Mutations in a minibinder against a large polyvalent protein associated domain-containing protein

The target is a large polyvalent protein associated domain-containing protein from Bacteroidota.

Target sequence: MGAYTIMSNIARQRLIKEVQDEFTRTYPYLKIDFTKGKDQGRMTRSATPSDIAPSEPGDEARDLAQKLLWDELGLRDNMKINEVEVLLQYQFGLPAQVLRKSGNLWMETRMTQHWTLREQNEHGYEIDQGFR

Starting binder sequence: DEKEEIAIEFKKRMNKYFRIIKDFAKEKKVSVKDVLEDSAYVFPFLFMKFPKKIRRVSPDEEEAKELIEKVKEGTEESIKDFLD

Modelled complex:
């Protein structure tokens, strides 16, 4: 039983949040959703009492963690949505999907799985301009 | 052969992350130990590909489990040595 196993629930929630935040910071009209396979409301909102860690990381440690995670993911603008979703499922062991912002809503990219991250993000931008 | 390539890749990746952490701590003028300990939760993610690679090249599941556990223990020891 190594540190890897002990950190799984609380660390996983932190990893998911940090990756989601950095992804949408990079692609403002896209976001990563991991809710398909489980009751993600509990998983994304809070840890169970048995999973609570004694302390949260400081700002510098969180910044470092995001830098390391983003480097490891290696996402590129020309990767297709389906490739990104497969990569995320491979890396996190959870079903993943990329949502695109359509006005005030986040929509599935089911029909545009062959689009690149750049193309999908630009489409979200274009839709946003149409709503303004 | 393929196992040796995995071990080399693991060492390269570990050294890469230690260098990034050392440079980050120097730039931010913070303790390497403190920032690494507080960010240690990312390490399983950074190395999660290796258990799958090990299983692919191992002759049976028992050997794969043993090697994966040794990698996890070696990661923890490498972190402790780096902090010294």
């Amino acid at each position: 039983m190594g540190a890897y196993t002990i950190m799984s629930n609380i660390a996983r929630q932190r990893l998911i949040k940090e990756v989601q935040d950095e992804f949408t910071r990079t692609y403002p009209y896209l976001k990563i959703d991991f809710t398909k396979g489980k009751d993600q409301g509990r998983m994304t909102r809070s840890a169970t009492p048995s999973d609570i860690a004694p302390s949260e990381p400081g700002d510098e440690a969180r910044d470092l963690a995001q830098k390391l995670l983003w480097d490891e993911l290696g996402l590129r603008d020309n990767m297709k949505i389906n490739e990104v979703e497969v990569l995320l499922q491979y890396q996190f062991g959870l079903p993943a999907q990329v949502l695109r912002k359509s006005g005030n809503l986040w929509m599935e990219t089911r029909m545009t799985q062959h689009w690149t991250l750049r193309e999908q993000n630009e489409h979200g931008y274009e839709i946003d301009q149409g709503f303004r | 052969d393929e196992k040796e390539e995995i071990a080399i890749e693991f060492k390269k990746r570990m050294n890469k992350y230690f260098r990034i952490i050392k440079d980050f701590a120097k730039e931010k003028k913070v303790s390497v130990k403190d920032v690494l300990e507080d960010s240690a939760y990312v390490f399983p993610f950074l190395f999660m590909k290796f258990p799958k690679k090990i299983r692919r090249v191992s002759p049976d599941e028992e050997e794969a489990k043993e090697l994966i556990e040794k990698v996890k223990e070696g990661t923890e020891e490498s972190i402790k040595d780096f902090l010294d």

All structures here are computed rather than measured, and each verdict on binding is also a calculation, drawn from how a structure prediction model rated the interface.

1. The first candidate carries F45L, in the middle of the binder's helix 2. It is less likely to bind, by the model, so the starting sequence stays the working design. Phe45 packs among the target's Leu15, Leu69, Glu72, Leu73, Gln91 and Phe92. With leucine there, the model no longer places the binder with confidence. Leucine is greasy too, but it is smaller and has no aromatic ring, which probably matters in a pocket this broad.

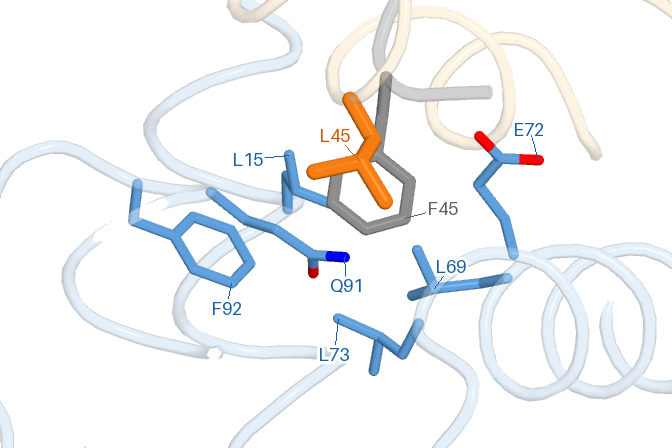
F45L on the binder, with target residues Leu15, Leu69, Glu72, Leu73, Gln91 and Phe92 (old side chain gray, new one orange, target blue). These views use one predicted model apiece and draw its polar contacts as dashes; the discussion ignores those that don't recur across predictions.

2. Next comes Y41S, one turn earlier on helix 2. This candidate is predicted to bind more weakly and is set aside. Tyr41 lies against the target's Arg14, Leu15, Pro57 and Ala65, and the serine version has no dependable placement. Serine is far smaller, so it likely leaves much of that surface uncovered in this arrangement.

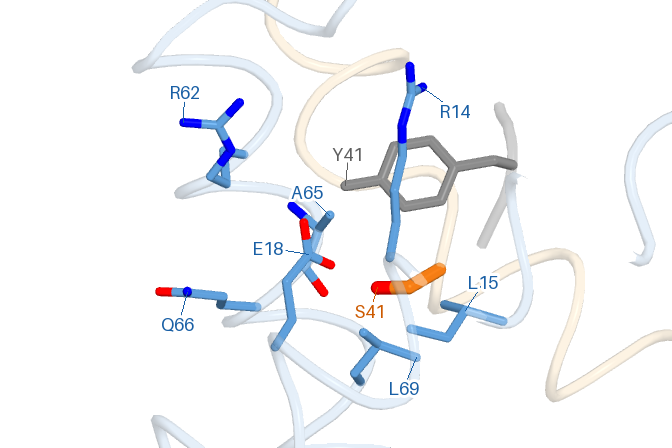
Y41S, with the variant laid onto the earlier design's pose, near target residues Arg14, Leu15, Glu18 and Ala65.

3. The third candidate has D38A, near the start of helix 2. It is expected to be a weaker binder, and the working design does not change. Asp38 touches only the target's Ala61, and with alanine the predicted pose becomes uncertain. The mutation removes a negative charge, but one small contact does not explain the result.

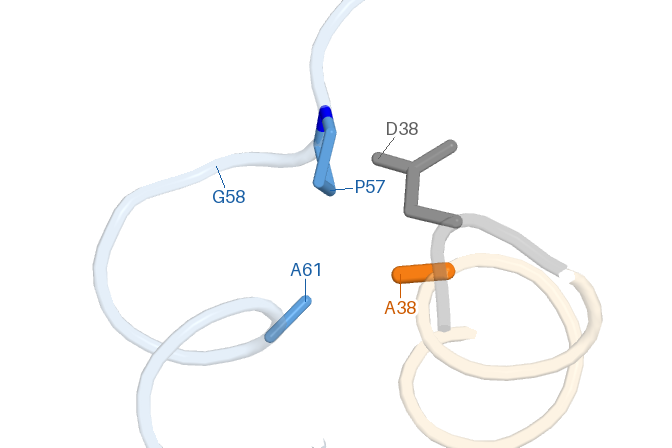
D38A, with target residues Pro57, Gly58 and Ala61.

4. Y17V falls on helix 1. By the model, this candidate is more likely to bind, and it becomes the working design. Tyr17 packs on the target's Leu68 and hydrogen-bonds to Glu72; Val17 keeps the first contact and gives up the second. Meanwhile the binder's Arg13, already paired with Glu72, adds a salt bridge with Asp71 and packs on Glu72. The smaller valine may leave Arg13 more room. Small contacts from Val30 to Glu60 and from Phe45 to Glu72 are lost.

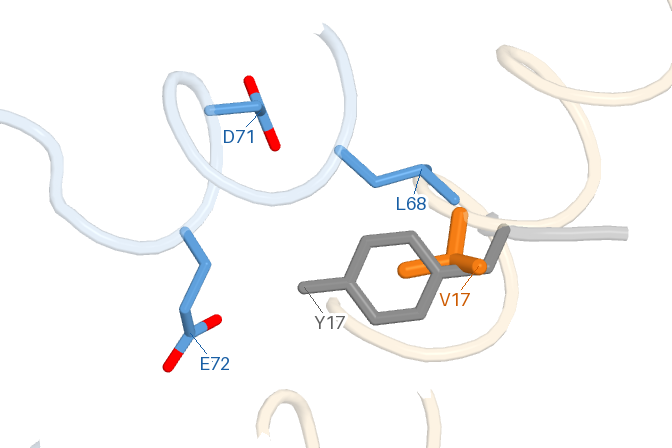
Y17V, with target residues Leu68, Asp71 and Glu72.

5. Four mutations arrive together: R13L and I20Y on helix 1, V30L in the loop after it, and F45L on helix 2. The candidate is predicted to bind much more weakly, and Val17 remains in a working design that is otherwise unchanged. Before the change, Arg13 forms salt bridges with the target's Asp71 and Glu72, Ile20 packs on Leu68 and Asp71, Val30 hardly meets Glu60, and Phe45 fills its pocket by Leu15, Leu69, Gln91 and Phe92. Afterwards no placement is trustworthy. Leucine cannot pair with the two acids, which may contribute, but the four effects cannot be separated.

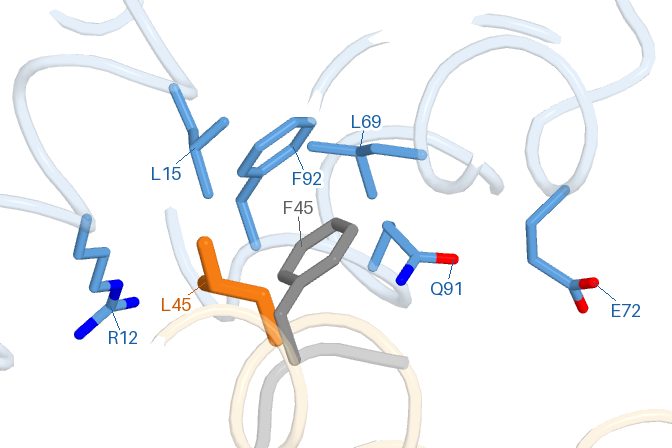
F45L, with target residues Arg12, Leu15, Leu69, Glu72, Gln91 and Phe92.

6. Y41S returns, now alongside Val17. The candidate is much less likely to bind, by the model, and is dropped. In this design Tyr41 packs on the target's Ala11, Leu15, Pro57 and Ala65 and hydrogen-bonds to Glu18. The serine variant again lacks a confident pose. Serine can still form hydrogen bonds, so the lost bulk is the likelier problem.

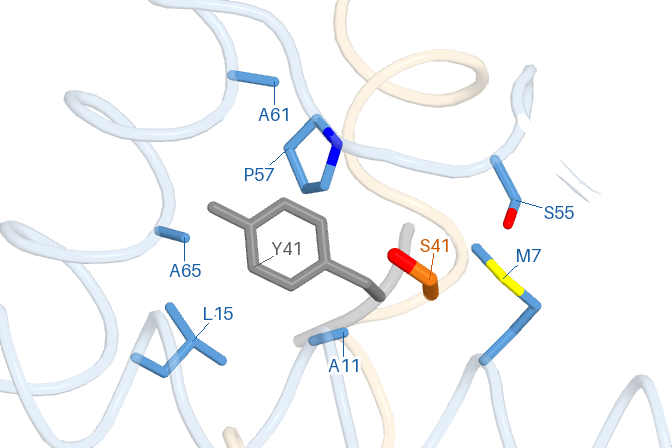
Y41S, with target residues Met7, Ala11, Leu15, Ser55, Pro57, Ala61 and Ala65.

7. This candidate combines Y41R, F45Y and L46K on helix 2 with E76D on helix 3. It is expected to be a much weaker binder, and none of the four is kept. Tyr41 and Phe45 hold the contacts already described, Leu46 packs on the target's Leu68 and Glu72, and Glu76 packs on Met1. The combined variant has no settled position. Arginine puts a charge where Tyr41 had mostly nonpolar neighbors, a plausible cost, though the group hides which mutation does the harm.

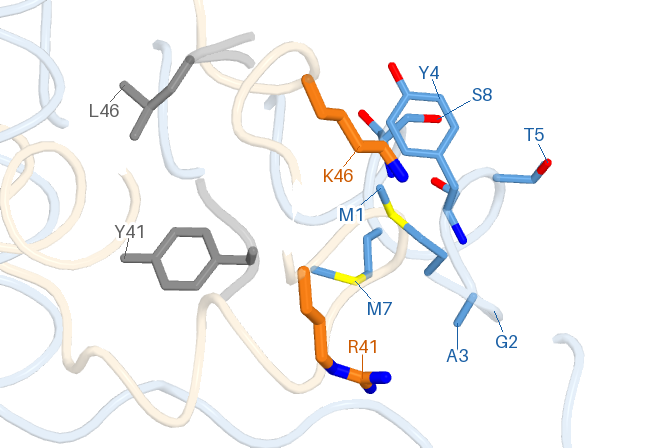
Y41R and L46K, with the variant laid onto the earlier design's pose, near target residues Met1, Tyr4, Thr5 and Met7.

8. F45Y is now made alone. The candidate is predicted to bind much more tightly, and Tyr45 joins Val17 in the working design. Phe45 had packed on the target's Leu15, Leu69, Gln91 and Phe92; Tyr45 packs on Arg12, Leu15 and Phe92, while its backbone, not its new hydroxyl, hydrogen-bonds to Gln91. The backbones of Phe47 and Met48 gain hydrogen bonds to Glu72, and Val35 reaches Glu60. Against that, Lys49 loses its salt bridge with Glu72 and Arg13 its packing there. Tyrosine keeps the ring and adds polarity, which may suit this mixed pocket, but the contacts alone do not account for so large a gain.

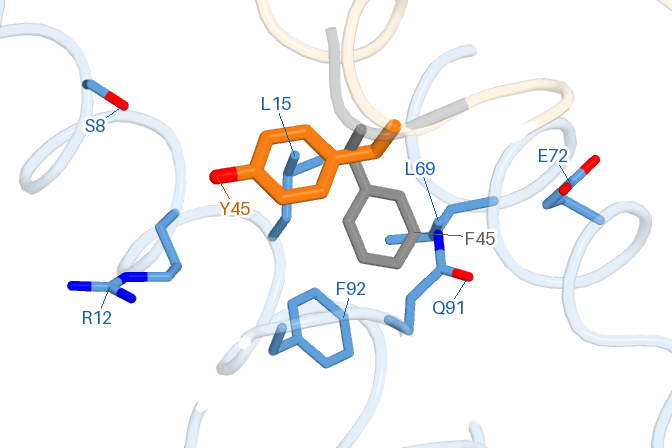
F45Y, with target residues Ser8, Arg12, Leu15, Leu69, Glu72, Gln91 and Phe92.

9. Y41S is tried beside Tyr45. The candidate is predicted to bind much more weakly, and Tyr41 stays. It still packs on the target's Ala11, Leu15, Pro57 and Ala65 and hydrogen-bonds to Glu18; with serine, the model again cannot position the binder reliably. The loss of size remains the simplest explanation.

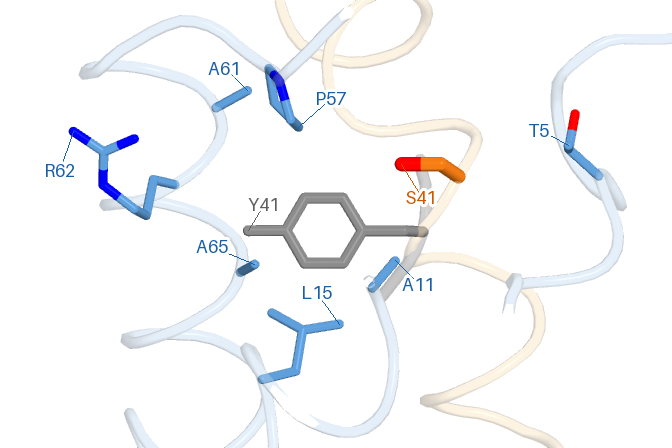
Y41S, with target residues Thr5, Ala11, Leu15, Pro57, Ala61, Arg62 and Ala65.

10. V17Y restores the original residue on helix 1. By the model, this candidate is much less likely to bind, so Val17 is retained. Val17 makes only slight contact with the target's Leu68, yet tyrosine leaves the pose unresolved. The larger side chain may not fit this arrangement, in keeping with the earlier gain from Y17V.

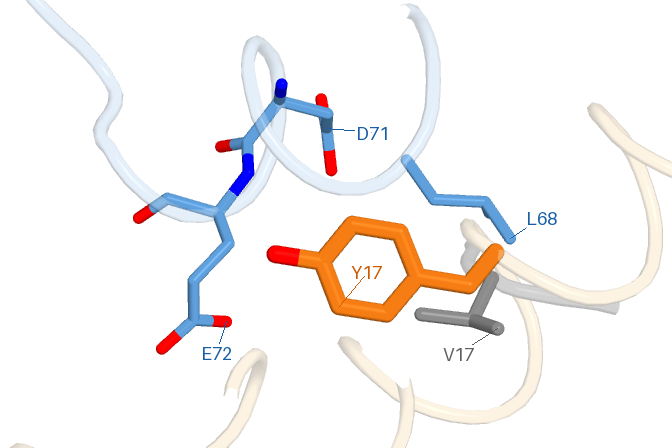
V17Y, with the variant laid onto the earlier design's pose, near target residues Leu68, Asp71 and Glu72.

11. K52A lies toward the end of helix 2. The candidate is expected to be a much weaker binder, and Lys52 stays. Both lysine and alanine only graze the target's Tyr90, so the site itself explains little. Elsewhere, the backbones of Phe47 and Met48 lose their hydrogen bonds to Glu72, and Val35 leaves Ala61, while Arg13 gains packing on Asp71. Those losses may matter more than the contact at position 52.

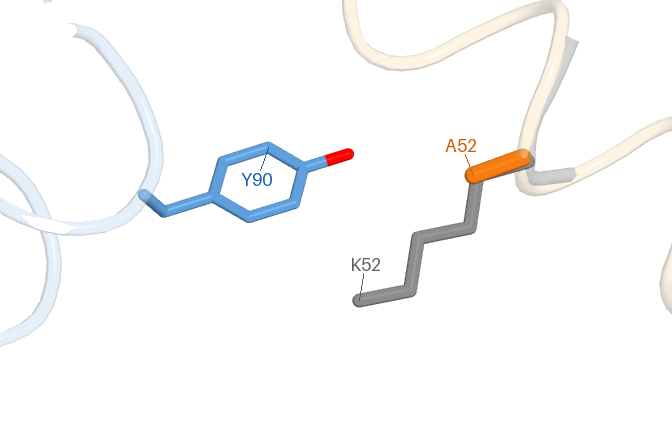
K52A, with the old binder laid onto the new pose, near target residue Tyr90.

12. D38A is tested again, now with Val17 and Tyr45 present. It is predicted to bind much more weakly, and Asp38 is kept. As before, the aspartate packs on the target's Ala61 and the alanine variant has no confident placement. The lost charge may be involved, but the visible contact is too small to show how.

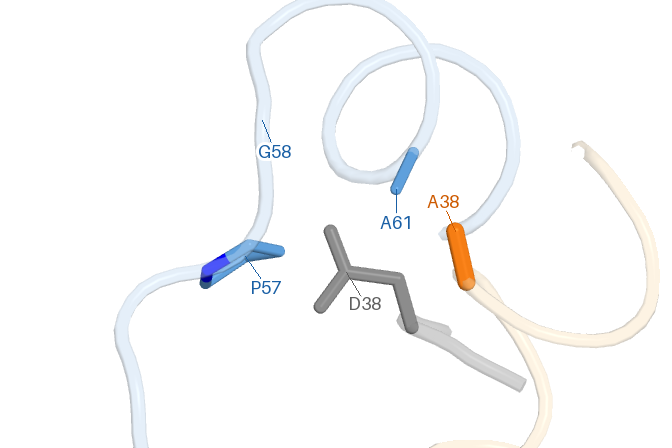
D38A, with target residues Pro57, Gly58 and Ala61.

13. Four mutations come together: V17Y on helix 1, and E37D, Y41S and P44T on helix 2. The candidate is more likely to bind, by the model, and all four enter the working design. The binder shifts on the target. Tyr17 now packs on Leu68 and Glu72 and hydrogen-bonds to Asp71 and Glu72. Asp37, whose predecessor had no steady contact, hydrogen-bonds to Arg14 through its backbone. Ser41 keeps Leu15 and the hydrogen bond to Glu18 but gives up Ala11, Pro57 and Ala65. Thr44, replacing a proline without steady contact, packs on Ile6, Ala11 and Leu15, and its side chain hydrogen-bonds to the backbone of Ile6. Lys28 also gains a salt bridge with Glu60, while Arg13 loses its salt bridge with Asp71. V17Y and Y41S each failed alone in the preceding design, so their value here probably depends on the new pose; E37D and P44T have no separate test.

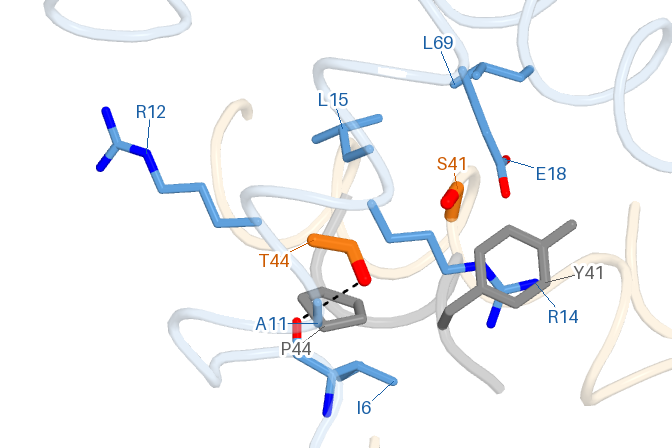
Y41S and P44T, with the old binder laid onto the new pose, near target residues Ile6, Ala11, Arg14, Leu15 and Glu18.

14. This candidate carries K16H and I20Q on helix 1 with D38F and L46F on helix 2. It is predicted to bind much more weakly, and the working design stands. Lys16 had a salt bridge with the target's Asp71, Ile20 packed on Leu68, Asp38 hydrogen-bonded to Arg14 through its backbone, and Leu46 packed on Glu72. None of this survives in a confident pose. Polar glutamine is a poorer match for Leu68 than isoleucine, one possible factor among four.

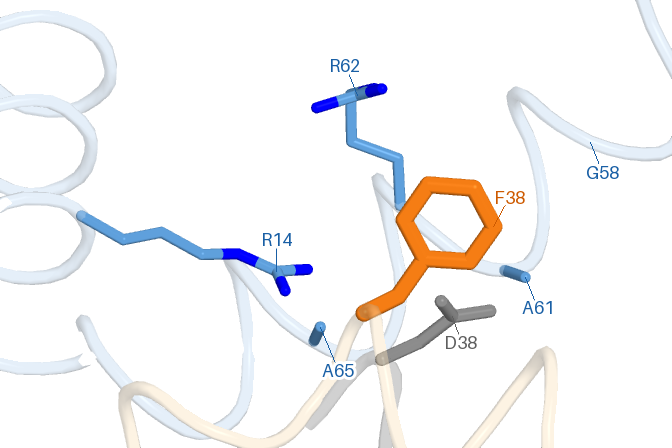
D38F, with target residues Arg14, Gly58, Ala61, Arg62 and Ala65.

15. V42I makes a small change on helix 2. The candidate is expected to be a weaker binder, and Val42 remains. Valine packs on the target's Leu68, Leu69 and Glu72; isoleucine keeps only the last two. Nearby, Ile21 loses Leu68 and Ser39 loses Ala65, while Ile20 gains Leu64 and Arg56 gains Tyr90. The slightly larger side chain may disturb a close fit.

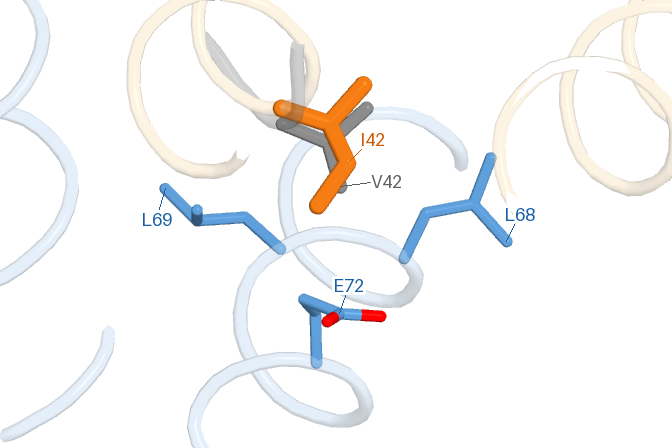
V42I, with target residues Leu68, Leu69 and Glu72.

16. Y17L on helix 1 is joined by A40V, L46K and K52S on helix 2. By the model, the candidate is less likely to bind, and it is not adopted. Leu17 still packs on the target's Leu68 but loses the hydrogen bonds to Asp71 and Glu72. Ser52 loses steady contact, where Lys52 had packed on Tyr90 and hydrogen-bonded to the backbone of Tyr90 and Gln91. Lys46 gains a salt bridge with Glu72, and position 40 stays marginal. The lost polar contacts may outweigh the new salt bridge, though no single mutation can be blamed.

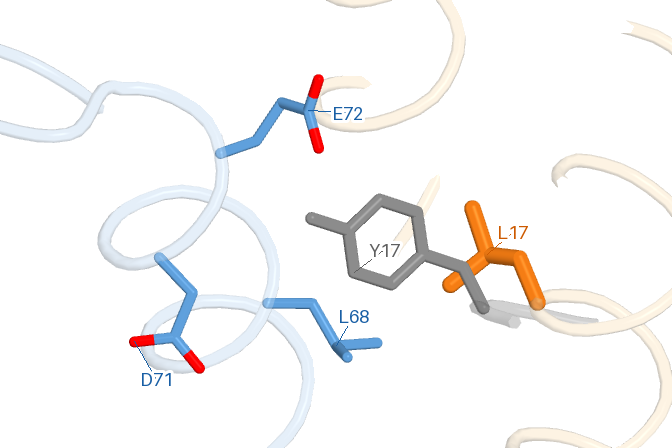
Y17L, with target residues Leu68, Asp71 and Glu72.

17. R13D and Y17K on helix 1 are combined with S41Q and R56K on helix 2. The candidate is expected to be a much weaker binder, and the working design is unchanged. Arg13 pairs with the target's Glu72, Tyr17 bonds to Asp71 and Glu72, Ser41 to Glu18, and Arg56 only brushes Tyr90. The variant has no reliable pose. Aspartate at position 13 would set negative charge against negative charge, a likely but unisolated contributor.

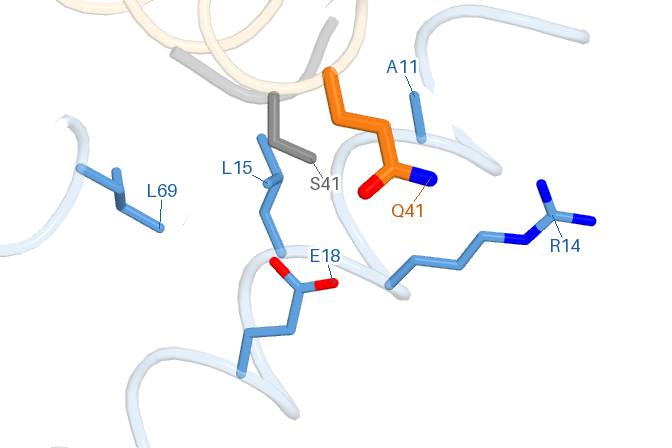
S41Q, with target residues Ala11, Arg14, Leu15, Glu18 and Leu69.

18. The last candidate joins D37I and S41Y on helix 2 with K72I and T75L on helix 3. It is predicted to bind much more weakly and is not carried forward. Asp37 had its backbone hydrogen bond to the target's Arg14, and Ser41 packed on Leu15 and bonded to Glu18; Lys72 scarcely met Met7, and Thr75 had no steady contact. The new pose is not confident. Tyrosine's bulk may no longer suit position 41 in the shifted arrangement, but the other three changes cloud that reading.

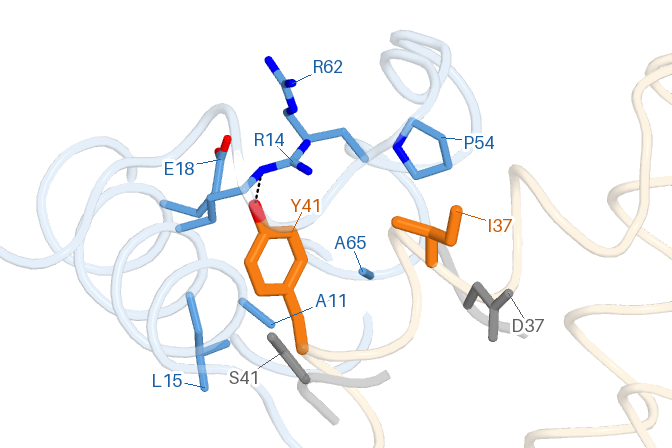
S41Y and D37I, with target residues Ala11, Arg14, Leu15, Glu18, Pro54, Arg62 and Ala65.

The best design overall is the candidate from paragraph 13. It differs from the start by E37D, Y41S, P44T and F45Y, with Tyr17 back in place, and is predicted to bind much more tightly than the starting design.

Final binder sequence: DEKEEIAIEFKKRMNKYFRIIKDFAKEKKVSVKDVLDDSASVFTYLFMKFPKKIRRVSPDEEEAKELIEKVKEGTEESIKDFLD

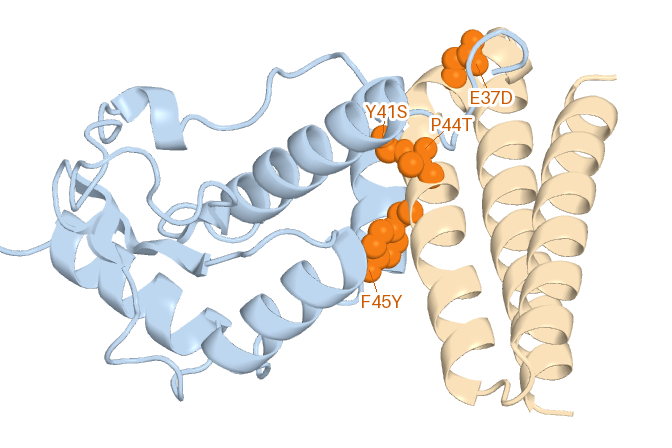
The whole final complex, with the target pale blue, the binder pale orange, and the side chains that differ from the start as orange spheres.

What the predictions favor is a binder whose two main helices meet both the greasy and the acidic parts of this target. On helix 1, Arg13 and Lys16 answer the target's Glu72 and Asp71, so positive side chains make sense there, and a negative or uncharged one is best avoided; the replacements tried came only in groups. Ile20 and Ile21 rest on Leu68 and look best kept nonpolar. Position 17 depends on its surroundings: valine suits the earlier pose, tyrosine the final one.

On helix 2, position 45 calls for an aromatic ring. Tyrosine is favored over phenylalanine, and leucine does poorly. Valine is preferred to isoleucine at 42. Asp38 should stay, although its contacts do not show why, and so should Lys52, whose side chain reaches the backbone of Tyr90 and Gln91 in the final pose. Serine at 41 works only alongside the changes at 17, 37 and 44, where Thr44 meets Ile6, Ala11 and Leu15; their separate shares are unknown. The broader lesson is to judge a side chain in its current pose, because a mutation that fails alone can belong to a combination that is predicted to bind better.